Q: A phenylalanine on one of the target's strands lies in a site shared with a neighbouring helix. The target is a HotDog ACOT-type domain-containing protein from Bacteroidales: MALEKVINYKMIKSEDLNHHGTLFAGRCSEWFVETSFIAAGSRLNPKHIVCLKVHGLEFLHPMRLGNILGFESSIVHVGRTTLTVYTKIHEINSPNIKRLDGFITFCYVDNESKSTPHNLTLEFSTEEEKHLHERAANLMQSRD

Our starting point is a 71-residue minibinder: SKELRMKLMKLPIAAAIATFQATGKKHIFDFDASPENVTEEVFEKFLKIFEDLGETELYEQLKEVKKEFLN

Structure prediction before any mutation:
């Protein structure tokens, strides 16, 4: 199965800005986690998915009023009971420039919230997908 | 709970964003929400980050999450 990409767009409005004129960090983090969770839930029942950890975050460019942000998420690594989602943020007028990216690992659980196998497998169709998988695998190994 | 874990995951991401916006420094905050890793020390670390950055709303949100999680 090729990596399925989930894309959400959010327009930064004045209500989304702090008093310095930058995007409220809480708002951006909410969108980041939401898109990541949607990617995981596109393959598995969301009822059985829980957030486990966030890692590999890199902030690269500021986000400002009037920006339209694209949040792109895909599952890039699976373990026996885990799945790791990569999410990157770009601005609609400069889509090749990452603003922020990072990885969220989710755990698949049964009705008693105990980890359970999900039986997903991944197939990669591009070198970018393979690279993201390798980055996620390294983070999973070096972390624990 | 599942929704509480979602709230927890947003905080290190928010801290990274707020730190970059305030200082220009690239930041990597790793966070493991396993029960054994979510300690009072971890909450105090992020509370201080938000306090130092003047992120009052995030600070108050984290205080409530800490109360619910460590109860």
């Amino acid at each position: 199965m090729a990596l399925e990409k989930v894309i959400n767009y959010k327009m930064i409005k004045s209500e989304d800005l702090n008093h310095h004129g930058t995007l409220f960090a809480g708002r951006c983090s909410e969108w980041f986690v939401e898109t990541s969770f949607i990617a995981a839930g596109s393959r598995l029942n969301p009822k059985h998915i829980v957030c486990l950890k966030v890692h590999g975050l890199e902030f690269l460019h500021p986000m400002r009023l009037g920006n339209i942000l694209g949040f792109e998420s895909s599952i890039v690594h699976v373990g026996r009971t885990t799945l790791t989602v990569y999410t990157k943020i770009h601005e609609i007028n400069s889509p090749n420039i990452k603003r922020l990216d990072g990885f969220i690992t989710f755990c698949y659980v049964d009705n008693e919230s105990k980890s359970t196998p999900h039986n997903l497998t991944l197939e990669f169709s591009t070198e970018e997908e393979k690279h993201l998988h390798e980055r996620a695998a390294n983070l999973m190994q070096s972390r624990d | 709970s599942k929704e509480l874990r979602m709230k927890l995951m947003k905080l290190p991401i928010a801290a990274a964003i707020a730190t970059f916006q305030a200082t220009g420094k690239k930041h990597i905050f790793d966070f493991d929400a396993s029960p054994e890793n979510v300690t009072e020390e971890v909450f105090e670390k992020f509370l201080k980050i938000f306090e130092d950055l003047g992120e009052t709303e995030l600070y108050e949100q984290l205080k409530e999450v800490k109360k619910e999680f460590l109860n």

How do they meet?

A: That phenylalanine is the target's F59. The binder's first helix lies between the strand leading up to it and the target helix carrying A25, S29 and V33, while a binder strand pairs with the target's backbone. All structures and outcomes here come from computation, not measurement.

Q: Each round tests one binder substitution against the current lead, initially the starting design. Give me a call on A14→H: keep, cut, or indifferent?

A: Cut; predicted binding worsens sharply. A14, in the first helix, rests against the target's A25. With histidine, the model cannot place the binder reliably, which suggests that the ring is too bulky for this meeting of helices.

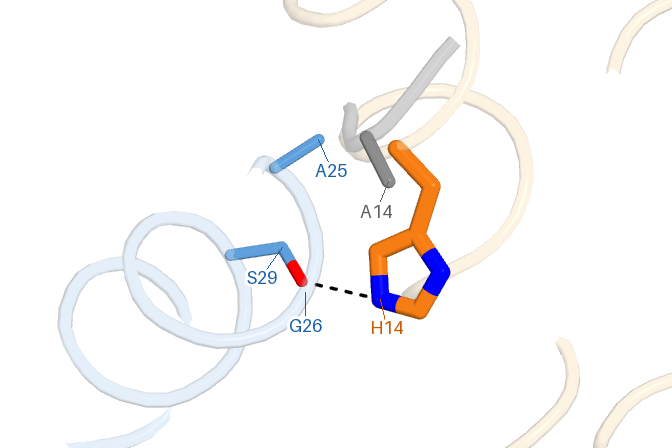
A14→H near the target's A25, G26 and S29, with the old side chain gray, the new one orange and target residues blue. These views use one predicted model apiece and draw its polar contacts as dashes; only those that persist from model to model count as bonds in the text.

Q: Would L58→G make the binder better?

A: Probably not; it looks worse. L58, in the third helix, only grazes the target's A25 and G26, and the variant has no dependable bound structure. Glycine removes a hydrophobic side chain and loosens helices, so the cost may lie in the binder's own fold.

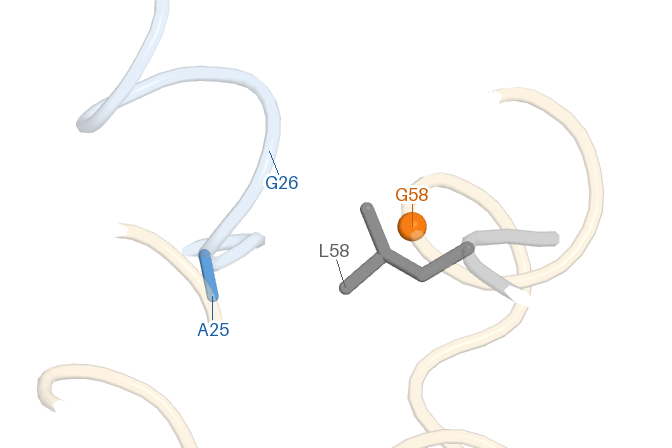
L58→G beside the target's A25 and G26.

Q: Tell me what A14→L does to affinity for the target.

A: It lowers predicted affinity a great deal. Alanine's fit against the target's A25 gives way to an uncertain placement. Leucine and histidine differ chemically but are both much larger, so crowding is the likely cause.

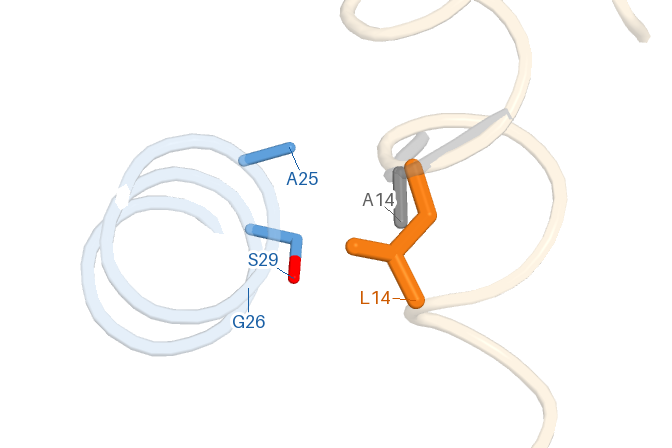
A14→L near the target's A25, G26 and S29.

Q: True or false: N37→D would cost the binder some of its binding to the target.

A: True, much of the predicted binding is lost. N37 sits in a loop with no lasting hold on the target, yet adding a negative charge there leaves the complex uncertain. The contacts don't explain this.

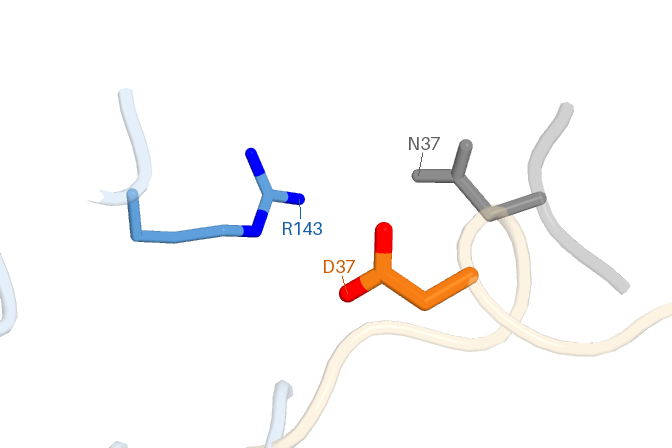
N37→D laid onto the earlier design's pose, with the target's R143.

Q: Does I13→N cost us anything in binding to the target?

A: Yes, binding is expected to fall. From the first helix, I13 nestles among the target's S29, F32, V54 and L57, while the asparagine variant finds no reliable position. A polar amide probably pays to shed water in this largely greasy pocket and gains little back.

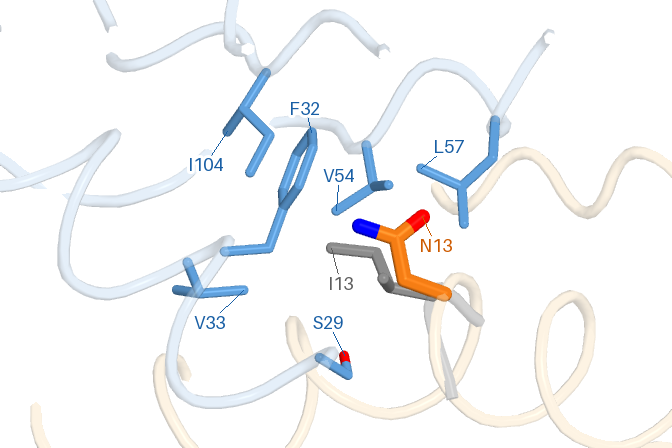
I13→N among the target's S29, F32, V33, V54, L57 and I104.

Q: Keep, cut, or indifferent on F31→Q?

A: Cut; modelled binding worsens. Either residue at this strand position makes a backbone hydrogen bond with the target's V54. Elsewhere, though, the binder's K10 loses its bond to the target's S29, and the binder's D32 leaves the target's K53. The ring may support the binder's shape from within.

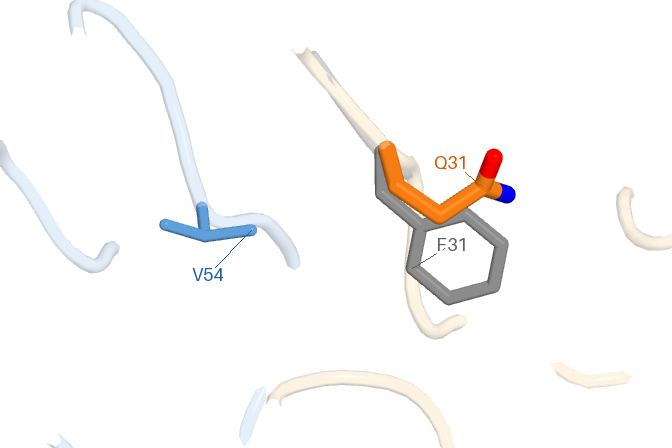
F31→Q beside the target's V54.

Q: Would A16→L improve the binder?

A: Probably not; the prediction is worse. A16, in the first helix, just brushes the target's L57 and F59. Leucine might seem suited to those hydrophobic neighbours, but it yields no trustworthy complex, perhaps for lack of room.

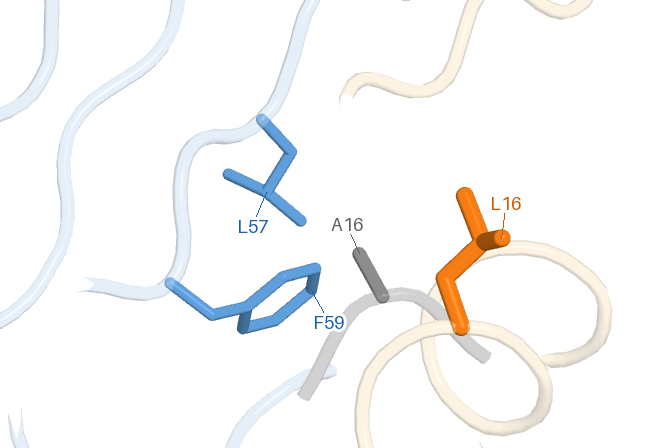
A16→L near the target's L57 and F59.

Q: Tell me what D32→N does to affinity.

A: It leaves predicted affinity about the same. D32, on the binder's strand, leans on the target's K53, whereas asparagine only skims L52 and K53. The binder's F20 and K26 both pick up the target's L60. The negative charge seems dispensable, but with no gain, D32 stays.

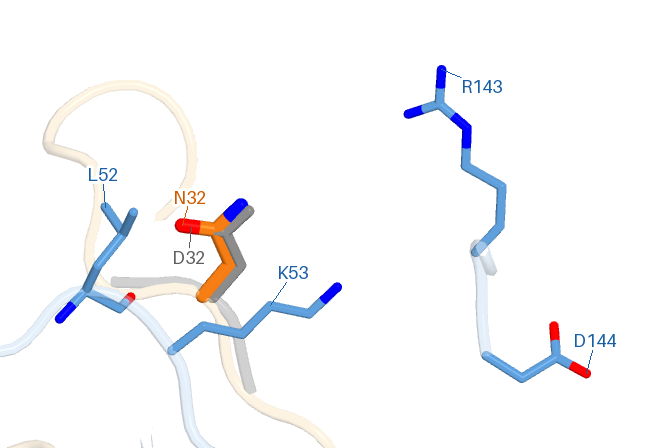
D32→N with the target's L52, K53, R143 and D144.

Q: True or false: Q21→R would cost the binder some binding.

A: True, predicted binding drops. Q21, late in the first helix, hydrogen-bonds to the backbone of the target's L23. With arginine, the binder's placement becomes doubtful. Arginine can donate hydrogen bonds too, but may be too long or too charged for this spot.

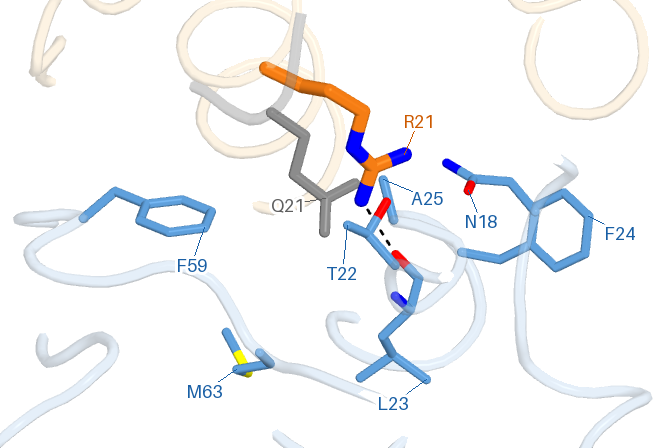
Q21→R near the target's N18, T22, L23, F24 and A25.

Q: Does E55→P cost us anything?

A: Yes, the model expects weaker binding. E55, in a binder loop, makes only glancing contact with the target's N18, and the proline variant has no well-defined bound position. Proline restricts the backbone and may distort the loop.

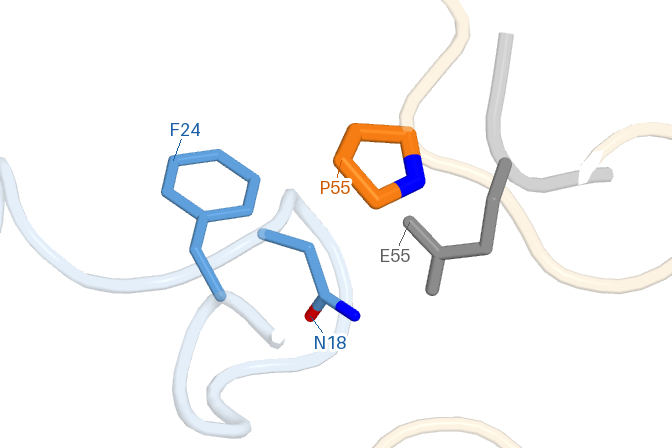
E55→P near the target's N18 and F24.

Q: Give me a call on F20→Y.

A: Keep; predicted binding improves greatly, and this becomes the current lead. F20, in the first helix, lies against the target's F59, H61 and P62, while tyrosine retains only F59. The following binder loop engages more: K26 hydrogen-bonds to the backbone of the target's L60, H27 meets F59, and I28 meets G56. The binder's I13 and D30 give up the target's F32 and H55, respectively. The hydroxyl shows no bond of its own to the target, so it may help by reseating the ring and loop.

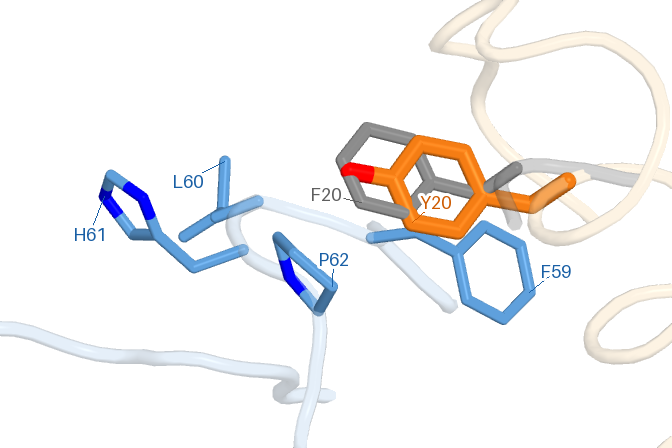
F20→Y beside the target's F59, L60, H61 and P62.

Q: Would K10→E make the binder better?

A: Probably, yes; predicted binding rises, so the current lead now carries F20→Y/K10→E. Both residues at this first-helix position touch the target's E30 and V33 and hydrogen-bond through their backbone to S29. Glutamate, however, gives up lysine's salt bridge with the target's E34 and puts a like charge near E30. The binder's K26 also loses its bond to the target's L60, and its K2 and M6 each shed a contact. These changes don't account for the gain.

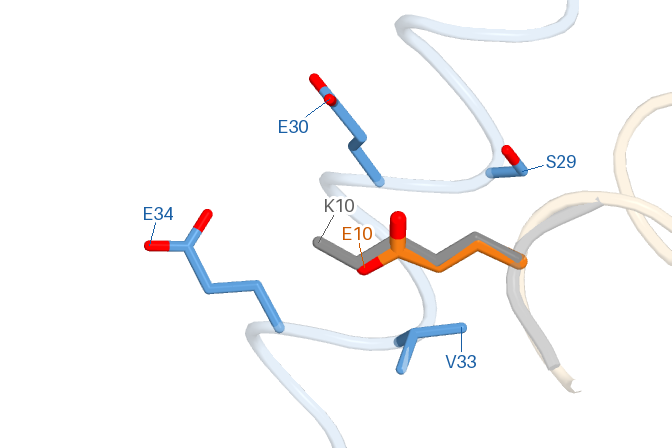
K10→E with the target's S29, E30, V33 and E34.

Q: Tell me what A33→L does to affinity.

A: It lowers computed affinity steeply. Position 33, just past the binder's strand, keeps its backbone bond with the target's L52, and leucine adds packing on C51 and L52. Other contacts come and go: notably, the binder's A16 loses the target's F59, and the binder's F29 loses the target's V54. The extra bulk may shift the binder out of its best seating.

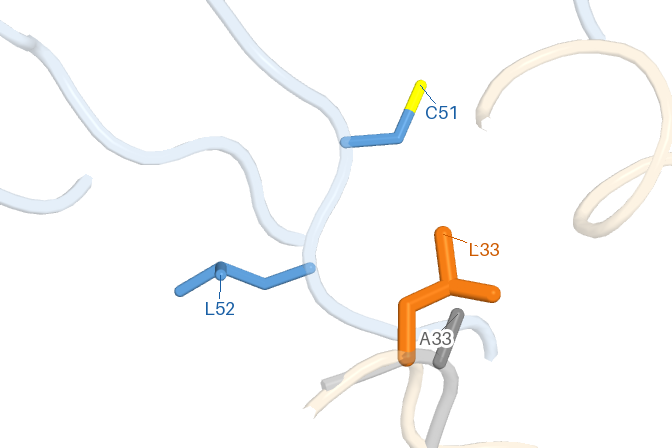
A33→L against the target's C51 and L52.

Q: True or false: F29→L would cost the binder some binding.

A: True, and the predicted loss is large. F29, on the binder's strand, spans the target's V54, L57 and F59 and pairs with the backbone of G56 and L57. Leucine preserves all of this except the contact with F59. That points to the aromatic ring's reach, since hydrophobicity alone appears insufficient.

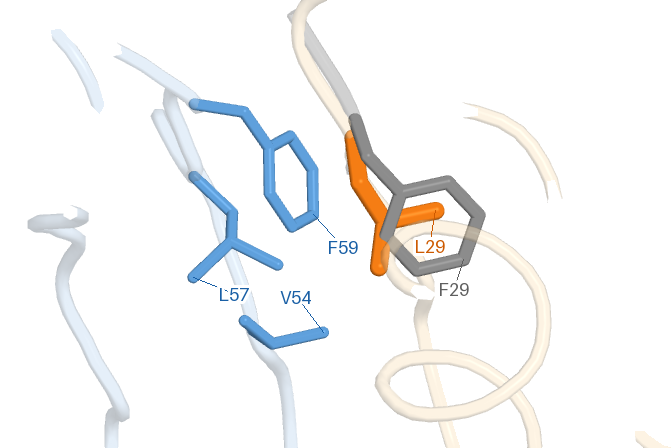
F29→L with the target's V54, L57 and F59.

Q: Does F31→M cost us anything?

A: Yes, a lot of predicted binding. The backbone bond with the target's V54 survives, but the binder's F29 loses its packing on V54 and its backbone bond with the target's G56. The first helix also trades some contacts. Since glutamine fares poorly here too, the rigid ring may brace the strand in a way flexible chains cannot.

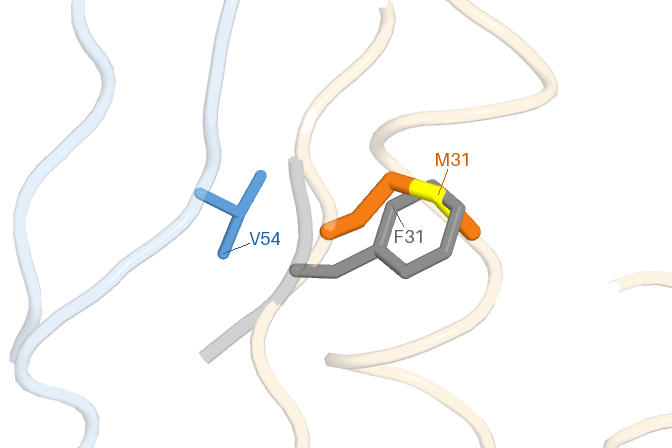
F31→M beside the target's V54.

Q: Your call on A14→G: keep, cut, or indifferent?

A: Cut; modelled binding is much worse. Alanine sits snugly on the target's A25, whereas glycine scarcely reaches A25 and S29. The binder's M9 and L58 gain contacts with the target's V33 and G26, respectively, without making up the difference. Taken with histidine and leucine, this suggests a space sized for one methyl group, though glycine may also weaken the helix.

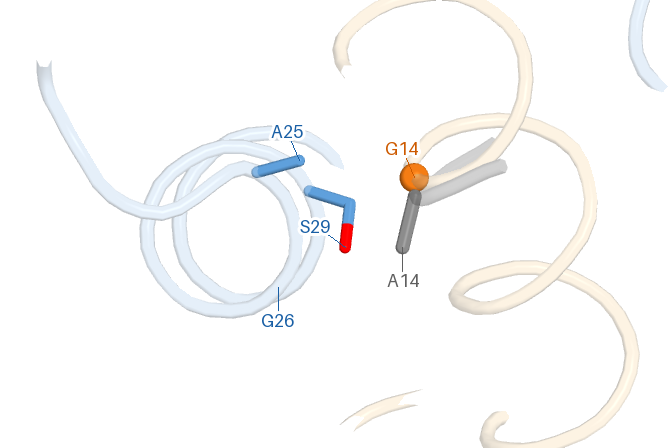
A14→G near the target's A25, G26 and S29.

Q: Would E10→Q make the binder better?

A: Probably not; it looks far worse in the prediction. Glutamine removes the like-charge pairing with the target's E30, keeps the other local contacts and adds packing on S29. Yet the binder's F29 loses its hold on the target's V54 and its backbone bond with G56. Glutamate comes out ahead of both lysine and glutamine, so its negative charge may matter, for reasons the local contacts don't reveal.

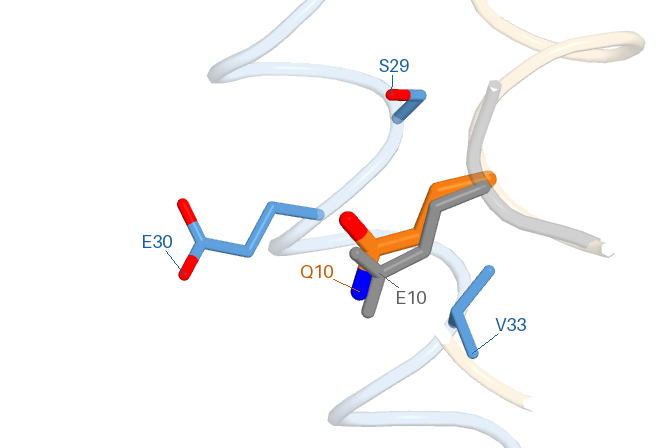
E10→Q with the target's S29, E30 and V33.

Q: Tell me what H27→D does to affinity.

A: It lowers predicted affinity substantially. H27, in the loop before the binder's strand, lightly touches the target's L57, E58 and F59, while aspartate only grazes F59. Amid other shifts, the binder's I28 loses the target's G56. A short, negative side chain may be a poor neighbour for the target's acidic E58 and aromatic F59.

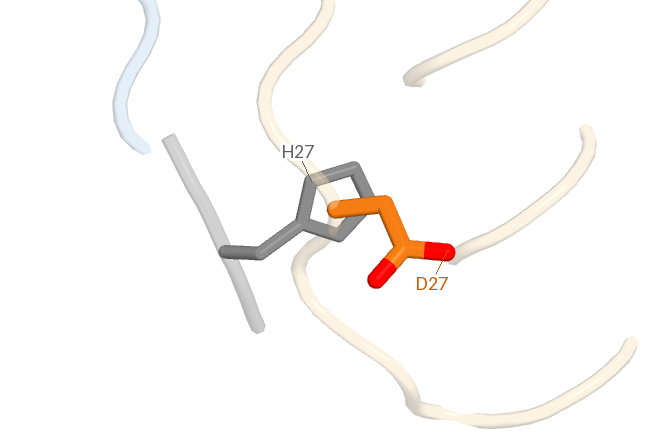
H27→D, with no target residue close enough to be drawn.

Q: True or false: H27→Y would cost the binder some binding.

A: False; predicted binding holds about level. Tyrosine turns histidine's light touch into firmer packing on the target's F59, and the binder's M9 gains the target's I104. Either ring seems acceptable here, but without an improvement, H27 stays.

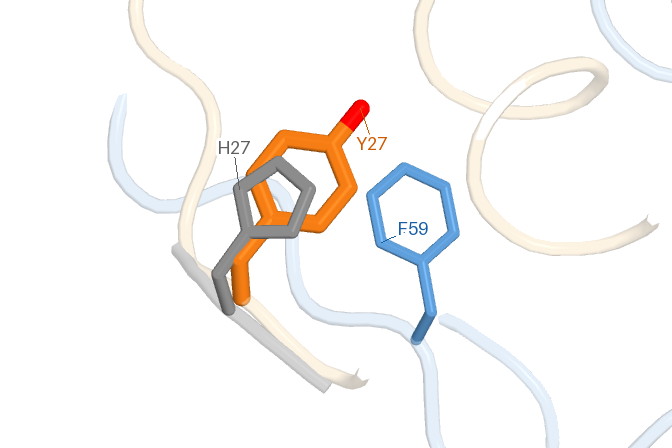
H27→Y beside the target's F59.

Q: Which design comes out best overall?

A: The one carrying F20→Y/K10→E, which is predicted to bind far better than the start, with a confidently modelled interface: SKELRMKLMELPIAAAIATYQATGKKHIFDFDASPENVTEEVFEKFLKIFEDLGETELYEQLKEVKKEFLN

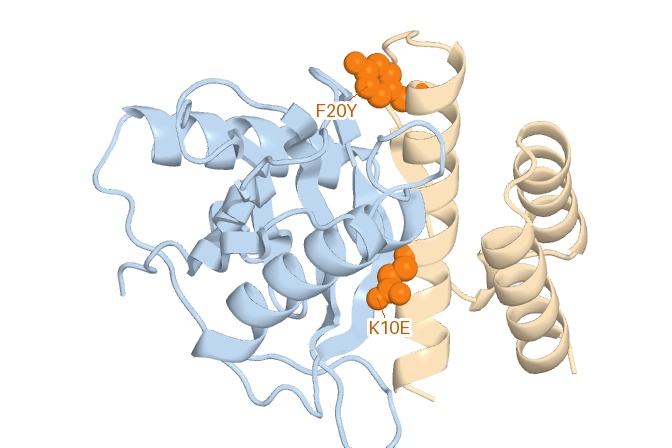
The whole final complex, with the target pale blue, the binder pale orange and the side chains that differ from the start as orange spheres.

Q: What does this target want from a binder?

A: The predictions favor hydrophobic cover for the target's V54, L57 and F59, supplied by the binder's I13, I17, Y20 and F29, along with backbone pairing from binder positions 29, 31 and 33. The binder's M6 and M9 extend that cover, though neither is varied here.

On the binder, they favor tyrosine at 20, phenylalanine at 29 and 31, and alanine at 14, 16 and 33. Glutamine suits 21, where it reaches the target's backbone, and glutamate is preferred at 10 despite the nearby acid. Position 27 accepts histidine or tyrosine, and 32 accepts aspartate or asparagine.

They disfavor enlarging those three alanines, an amide at 13, aspartate at 27 or 37, glycine at 14 or 58, and proline at 55. Above all, they favor keeping the helix and strand seated together, since added contacts at one position can accompany weaker predicted binding overall.